# Side-chain variation in a nanobody designed against a Lacal_2735 family protein

The target is a Lacal_2735 family protein from Flavobacteriaceae, or possibly one domain of it.

Target sequence: MFKFLRSESKKTPLAHLDELFKQTISKLPVNEQIAYCQRLIESSKYQLTQQCPKKDSSYLKGLILAADDEIQKLSSITTD

Starting nanobody, numbered sequentially along the chain: QVQLVESGGGLVQAGGSLRLSCAASRYSLSIVNTAWFRRAPGKEREFVAAIRKNGDSTYYADSVKGRFTISRDHAKNTVSLQMNSLRPEDTAVYYCAIAPPLFPVFYEQDMLYWGQGTRVTVSA

Backbone model:
Amino acid sequence: MFKFLRSESKKTPLAHLDELFKQTISKLPVNEQIAYCQRLIESSKYQLTQQCPKKDSSYLKGLILAADDEIQKLSSITTD
Amino acid sequence: QVQLVESGGGLVQAGGSLRLSCAASRYSLSIVNTAWFRRAPGKEREFVAAIRKNGDSTYYADSVKGRFTISRDHAKNTVSLQMNSLRPEDTAVYYCAIAPPLFPVFYEQDMLYWGQGTRVTVSA
């Protein structure tokens, strides 16, 4: 159980799941990247609460994890 | 900057046609889902049509199905909405918006970026 969380979260960067982030958002100022990631998490969670097809829920959960990891990375740059 | 710009709105008589365009700068619309919404005077914004990335799936509100066609032009990096057999009730400001490519439903609150809108007026 816990070994999945540690292993999976480190292997899937947001840029591999979201081409808009890869091509455009990742080039914006850090605060705008964080705002995008926060919006993406909020929207993905909303989709999950609306009885989405089960195949899509795995993708949405992957987005949430990757975007959250991205926020953590970006926040450490800002505080440093 | 993630910008969307709508164009093609105007005044047209009932039964006529208009073609709206949504253009993106600095990124390809083939990497996102694109949707059209509209807001009629005094009403909430409502879904009109959507096209998934790469153009493999299209979706339409029941009120426009058979009359409106959404399409993508990769060369121009635009998404277009062909509106035929227009009716006065189609009068609205039309907005394009983008969402991540695998979102299963096109909820207004889940769109990431919006254009400023283009006005369509259909006279009787």

All structures and effects described here are computational predictions, and none has been confirmed by experiment.

## 1. Methionine 111 to aspartate

Where methionine 111 in CDR3 is mutated to aspartate, the binder's predicted affinity slips. The Met111 backbone hydrogen-bonds to target Arg39, whereas the mutant cannot be placed reliably, so the cause is uncertain. The starting sequence remains the template, the best design so far.

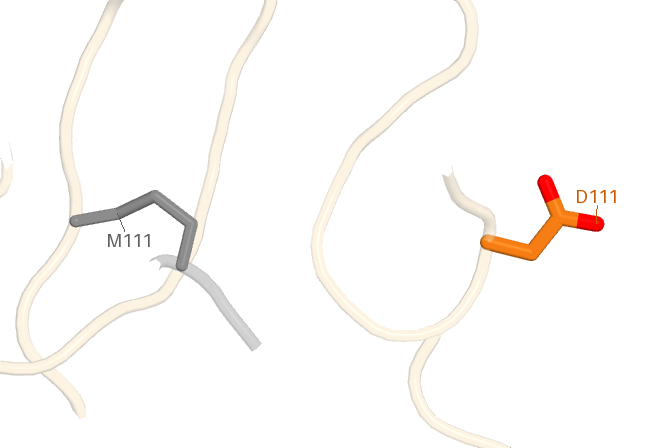
Methionine 111 to aspartate is overlaid on the template's pose, with the old side chain gray and the new orange; target residues, blue in close-ups, are too distant to appear. The close-ups each come from a single predicted structure, whose polar contacts are dashed; only those that persist from model to model count as bonds in the text.

## 2. Aspartate 110 to isoleucine

The change is aspartate 110 to isoleucine in CDR3, and the modelled hold on the target is far tighter. Both side chains lie against target Ser43, Tyr46 and Gln47, but a hydrogen bond to Gln47 gives way to a backbone bond to Ser43. Binder Phe103 and Leu112 also reach target Leu63 and Leu40, respectively, while binder Pro104, Val105 and Tyr107 give up contacts. This helical face seems to prefer a branched, uncharged side chain to a carboxylate, which is costly to bury. The design becomes the template.

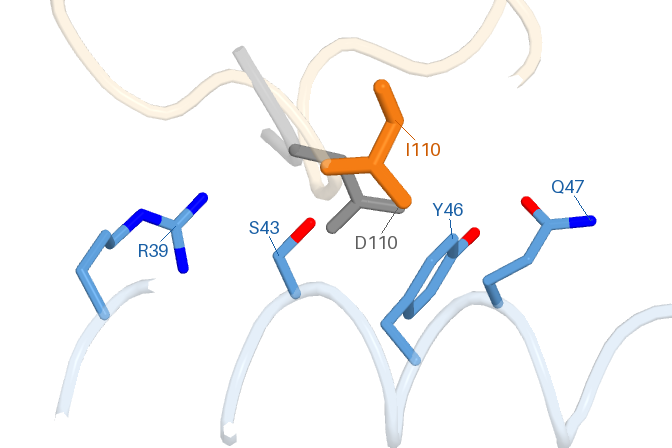
Aspartate 110 to isoleucine is shown with target Arg39, Ser43, Tyr46 and Gln47.

## 3. Proline 104 to serine and isoleucine 110 to valine

The CDR3 variant combining proline 104 to serine with isoleucine 110 to valine is expected to bind more strongly than the template. Pro104 rests against target Gln47, whereas Ser104 forms a backbone hydrogen bond to it. The smaller Val110 stops packing against target Ser43 but keeps the backbone bond and the contacts with target Tyr46 and Gln47. Neither mutation can be credited alone, and both are carried forward.

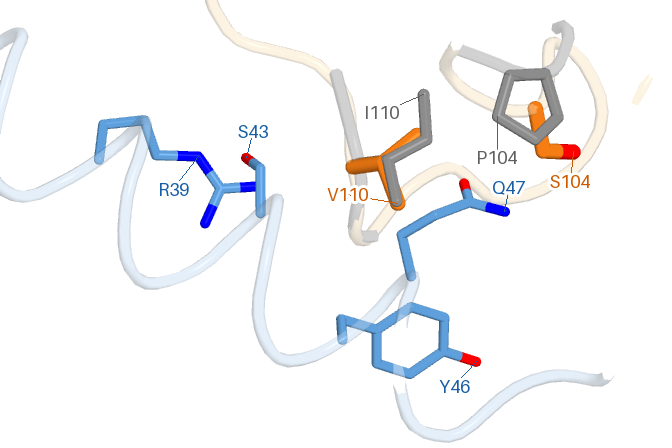
Proline 104 to serine and isoleucine 110 to valine appear with target Arg39, Ser43, Tyr46 and Gln47.

## 4. Leucine 112 to isoleucine

Where leucine 112 in CDR3 is mutated to isoleucine, predicted affinity is preserved. Either isomer sits against target Tyr36, Arg39 and Leu40, suggesting that this patch tolerates different branching at the same volume. The template keeps leucine.

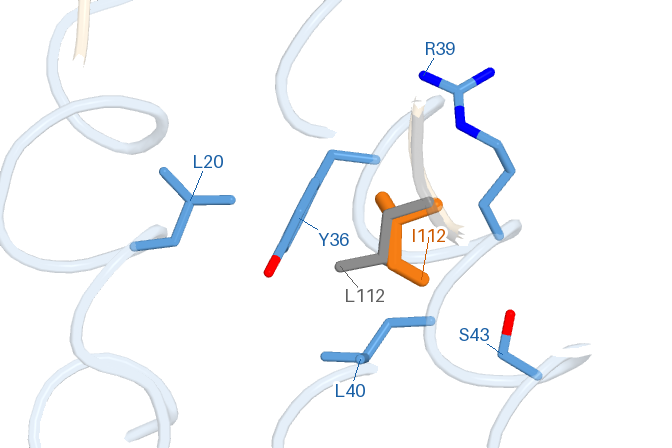
Leucine 112 to isoleucine is shown with target Leu20, Tyr36, Arg39, Leu40 and Ser43.

## 5. Leucine 112 to tryptophan

The change is leucine 112 to tryptophan, and the computed hold is far looser. Leucine fits against target Tyr36, Arg39 and Leu40, but the mutant yields no dependable binding geometry. The indole may simply be too large, and leucine stays.

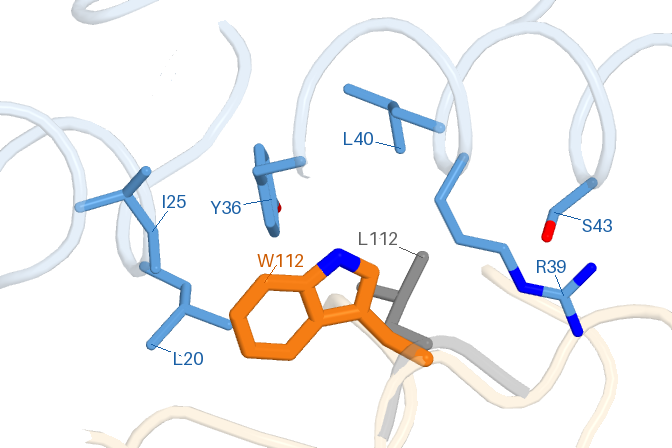
Leucine 112 to tryptophan appears with target Leu20, Ile25, Tyr36, Arg39, Leu40 and Ser43.

## 6. Valine 110 to serine

The valine 110 to serine variant is predicted to bind more weakly than the template. Serine keeps the backbone bond to target Ser43 and adds a hydrogen bond to target Gln47, but loses contact with the neighbouring Tyr46. Covering that ring appears to matter more than the extra polar bond, and valine is retained.

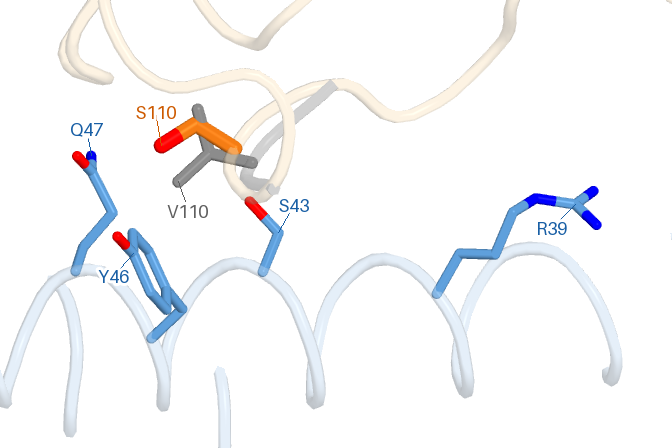
Valine 110 to serine is shown with target Arg39, Ser43, Tyr46 and Gln47.

## 7. Glutamine 109 to tryptophan

Where glutamine 109 in CDR3 is mutated to tryptophan, modelled affinity falls. Both residues bond through their backbone to target Arg39 and lean on target Tyr46, so the contacts do not explain the loss. The template is unchanged.

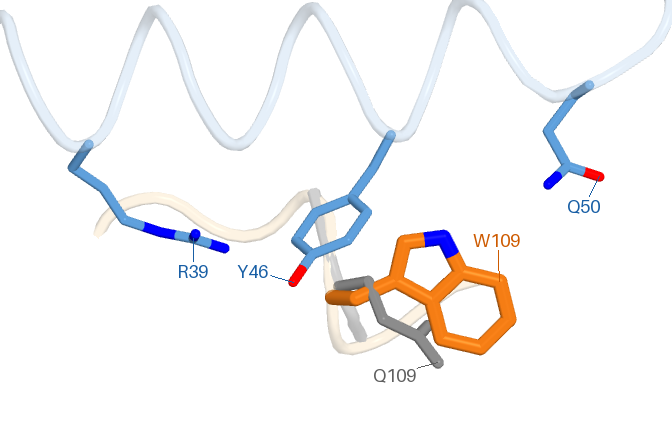
Glutamine 109 to tryptophan appears with target Arg39, Tyr46 and Gln50.

## 8. Leucine 29 to phenylalanine

The change is leucine 29 to phenylalanine in CDR1, and the predicted hold is neither tighter nor looser. Neither residue touches the target consistently, which probably accounts for the indifference. The mutation is not kept.

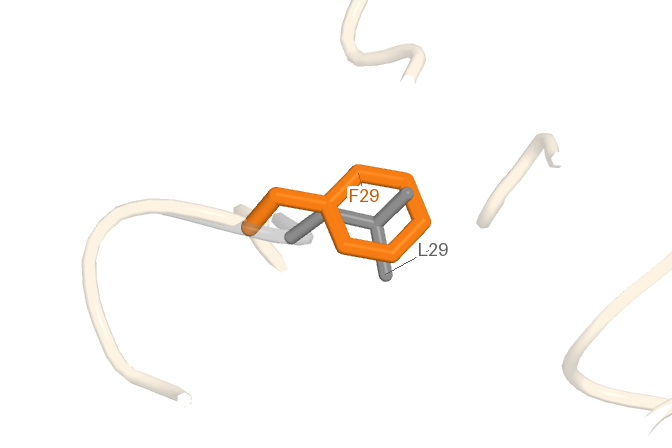
Leucine 29 to phenylalanine is shown with no target residue near enough to draw.

## 9. Leucine 102 to asparagine

The leucine 102 to asparagine variant is expected to bind on par with the template. This CDR3 position meets target Tyr59 in both cases, so that contact apparently does not require a hydrophobic side chain. Leucine remains.

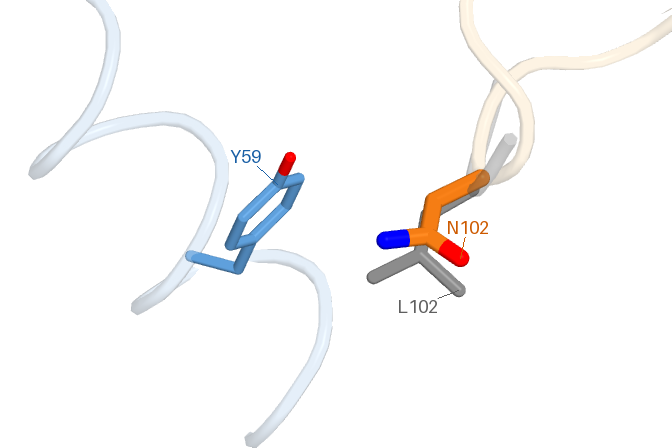
Leucine 102 to asparagine appears beside target Tyr59.

## 10. Proline 101 to alanine and valine 110 to threonine

Where proline 101 to alanine and valine 110 to threonine are combined in CDR3, computed affinity is maintained. Position 101 has no stable target contact before or after. Threonine, shaped much like valine, reproduces its backbone bond to target Ser43 and its packing against target Tyr46 and Gln47. Shape may therefore matter more than strict hydrophobicity, although the paired mutation limits that inference. Neither is adopted.

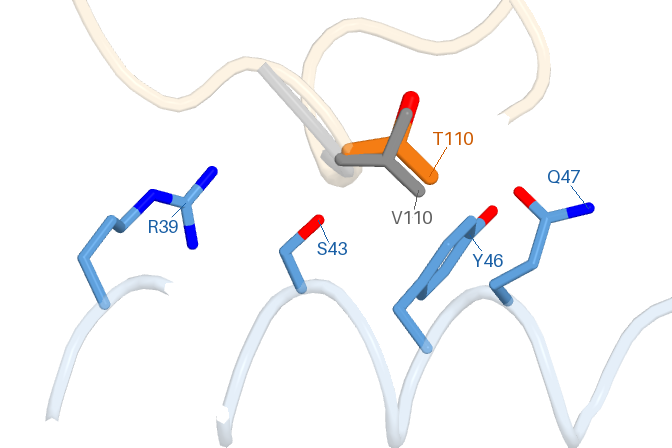
Valine 110 to threonine is shown with target Arg39, Ser43, Tyr46 and Gln47.

## 11. Valine 110 to methionine

The change is valine 110 to methionine, and the modelled hold is much looser. Methionine still touches target Tyr46 and Gln47 but loses the backbone bond to target Ser43, and binder Tyr107 parts from target Gln50. The longer side chain plausibly disturbs how the loop sits on the helix. Valine stays.

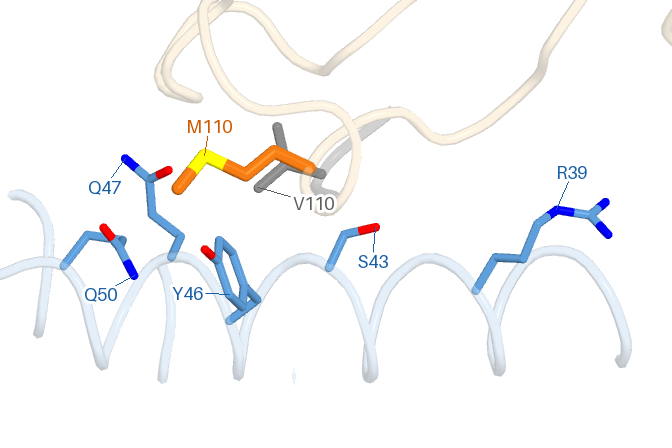
Valine 110 to methionine appears with target Arg39, Ser43, Tyr46, Gln47 and Gln50.

## 12. Methionine 111 to glutamine and tyrosine 113 to histidine

The CDR3 variant pairing methionine 111 to glutamine with tyrosine 113 to histidine is predicted to bind less strongly than the template. Gln111 preserves the backbone bond to target Arg39. Tyr113 covers target Ile25 and Tyr36, whereas the smaller, more polar histidine only grazes Tyr36. That lost packing is a likely cause, but the mutations are not tested separately. Both are set aside.

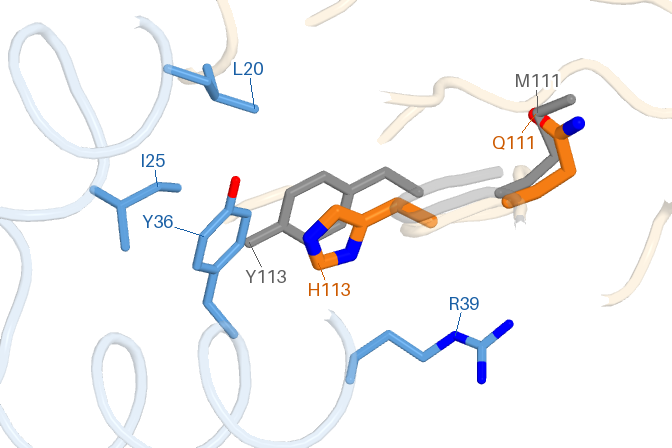
Methionine 111 to glutamine and tyrosine 113 to histidine are shown with target Leu20, Ile25, Tyr36 and Arg39.

## 13. Glutamine 109 to valine and methionine 111 to aspartate

Where glutamine 109 to valine accompanies methionine 111 to aspartate, predicted affinity drops sharply. Both positions lose their backbone bonds to target Arg39; Val109 only brushes target Tyr46, and Asp111 has no persistent partner. The loop appears to shift, as binder Pro101 and Leu102 gain contacts while binder Phe103 leaves target Ser43, Ser44 and Leu60. Aspartate is also unfavourable alone in design 1, but its share here is unknown. The template stands.

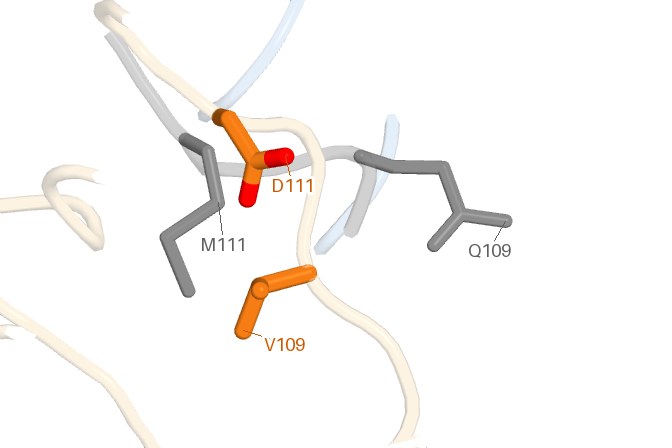
Glutamine 109 to valine and methionine 111 to aspartate appear with the old binder overlaid on the new pose and no target residue near enough to draw.

## 14. Tyrosine 107 to serine

The change is tyrosine 107 to serine in CDR3, and the computed hold is tighter. Tyrosine lies against target Tyr46 and Gln50, while serine scarcely reaches Tyr46. Elsewhere, binder Pro101 meets target Asp18, and binder Leu102 gains a backbone bond to target Gln47 and contact with target Asp56. Binder Arg26 loses its backbone bond to target Thr24, and binder Phe103 leaves target Ser43 and Ser44. Removing the ring may let the loop settle more favourably overall. This design becomes the template.

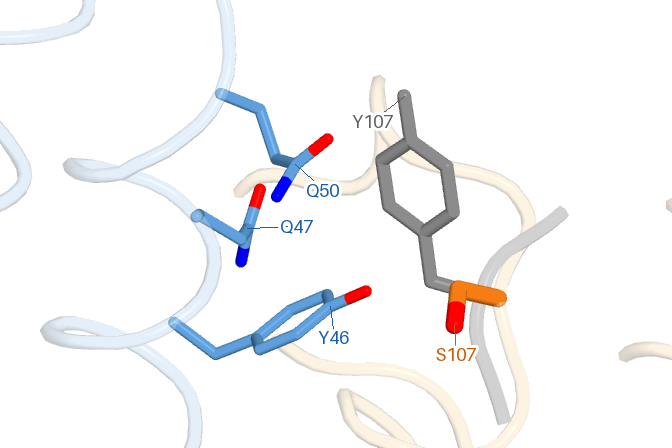
Tyrosine 107 to serine is shown with target Tyr46, Gln47 and Gln50.

## 15. Valine 110 to phenylalanine

The valine 110 to phenylalanine variant is expected to bind far more weakly than the template. Position 110 keeps its contacts, but binder Val105 separates from target Gln47 and Gln50, and binder Gln109 loses its backbone bond to target Arg39. The ring seems to fit only at its neighbours' expense, and valine is retained.

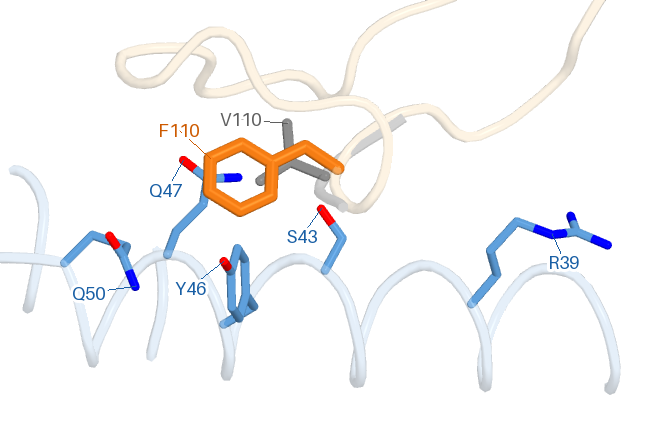
Valine 110 to phenylalanine appears with target Arg39, Ser43, Tyr46, Gln47 and Gln50.

## 16. Serine 104 to asparagine and valine 110 to tyrosine

Where serine 104 to asparagine joins valine 110 to tyrosine, modelled affinity falls steeply. Ser104 only skims target Gln47 and Asp56 in this template, whereas Asn104 makes a backbone bond to Gln47. Tyr110 keeps valine's partners. Binder Arg26 and Phe103 recover the contacts lost in design 14, but binder Ile31, Pro101 and Leu102 lose target Gln23, Asp18 and Asp56, respectively. Bulk at 110 is a plausible cause, given designs 11 and 15, though asparagine may contribute. Neither mutation is kept.

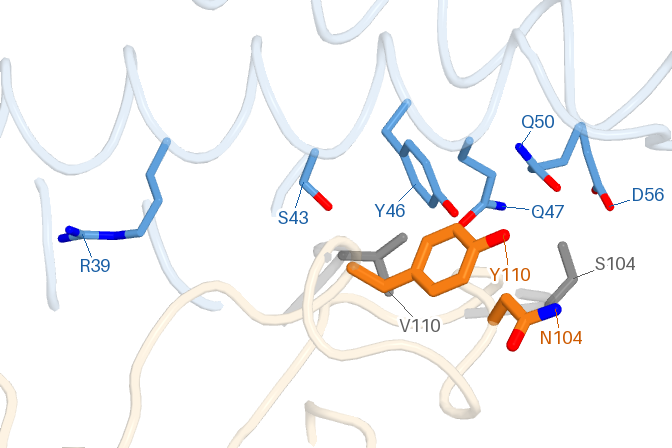
Serine 104 to asparagine and valine 110 to tyrosine are shown with target Arg39, Ser43, Tyr46, Gln47, Gln50 and Asp56.

## What the predictions favour

Design 14 ranks highest and is predicted to bind far more strongly than the starting nanobody. It carries proline 104 to serine, tyrosine 107 to serine and aspartate 110 to valine.

Final sequence: QVQLVESGGGLVQAGGSLRLSCAASRYSLSIVNTAWFRRAPGKEREFVAAIRKNGDSTYYADSVKGRFTISRDHAKNTVSLQMNSLRPEDTAVYYCAIAPPLFSVFSEQVMLYWGQGTRVTVSA

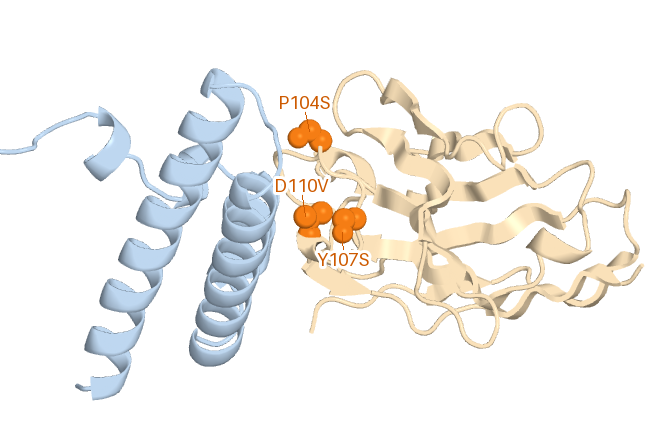
The final complex shows the target in pale blue and the binder in pale orange, with side chains that differ from the start as orange spheres.

The modelled interface centres on binder residues 109 to 113, with backbone hydrogen bonds to target Arg39 and Ser43. Binder Pro101, Leu102 and Val105 extend the CDR3 surface, while Tyr27, Ile31 and Val32 of CDR1 cover the target helix around Leu20.

At binder position 110, the predictions favour a compact, uncharged, beta-branched side chain: valine, with threonine or isoleucine as alternatives. They also favour leucine or isoleucine at 112, glutamine at 109, methionine at 111 and serine over tyrosine at 107. Support for Ser104 and Tyr113 rests on paired mutations, while positions 29 and 102 tolerate the substitutions tried. The predictions disfavour aspartate at 110 or 111, serine at 110 and tryptophan at 109, and weigh especially heavily against tryptophan at 112 and long or aromatic side chains at 110.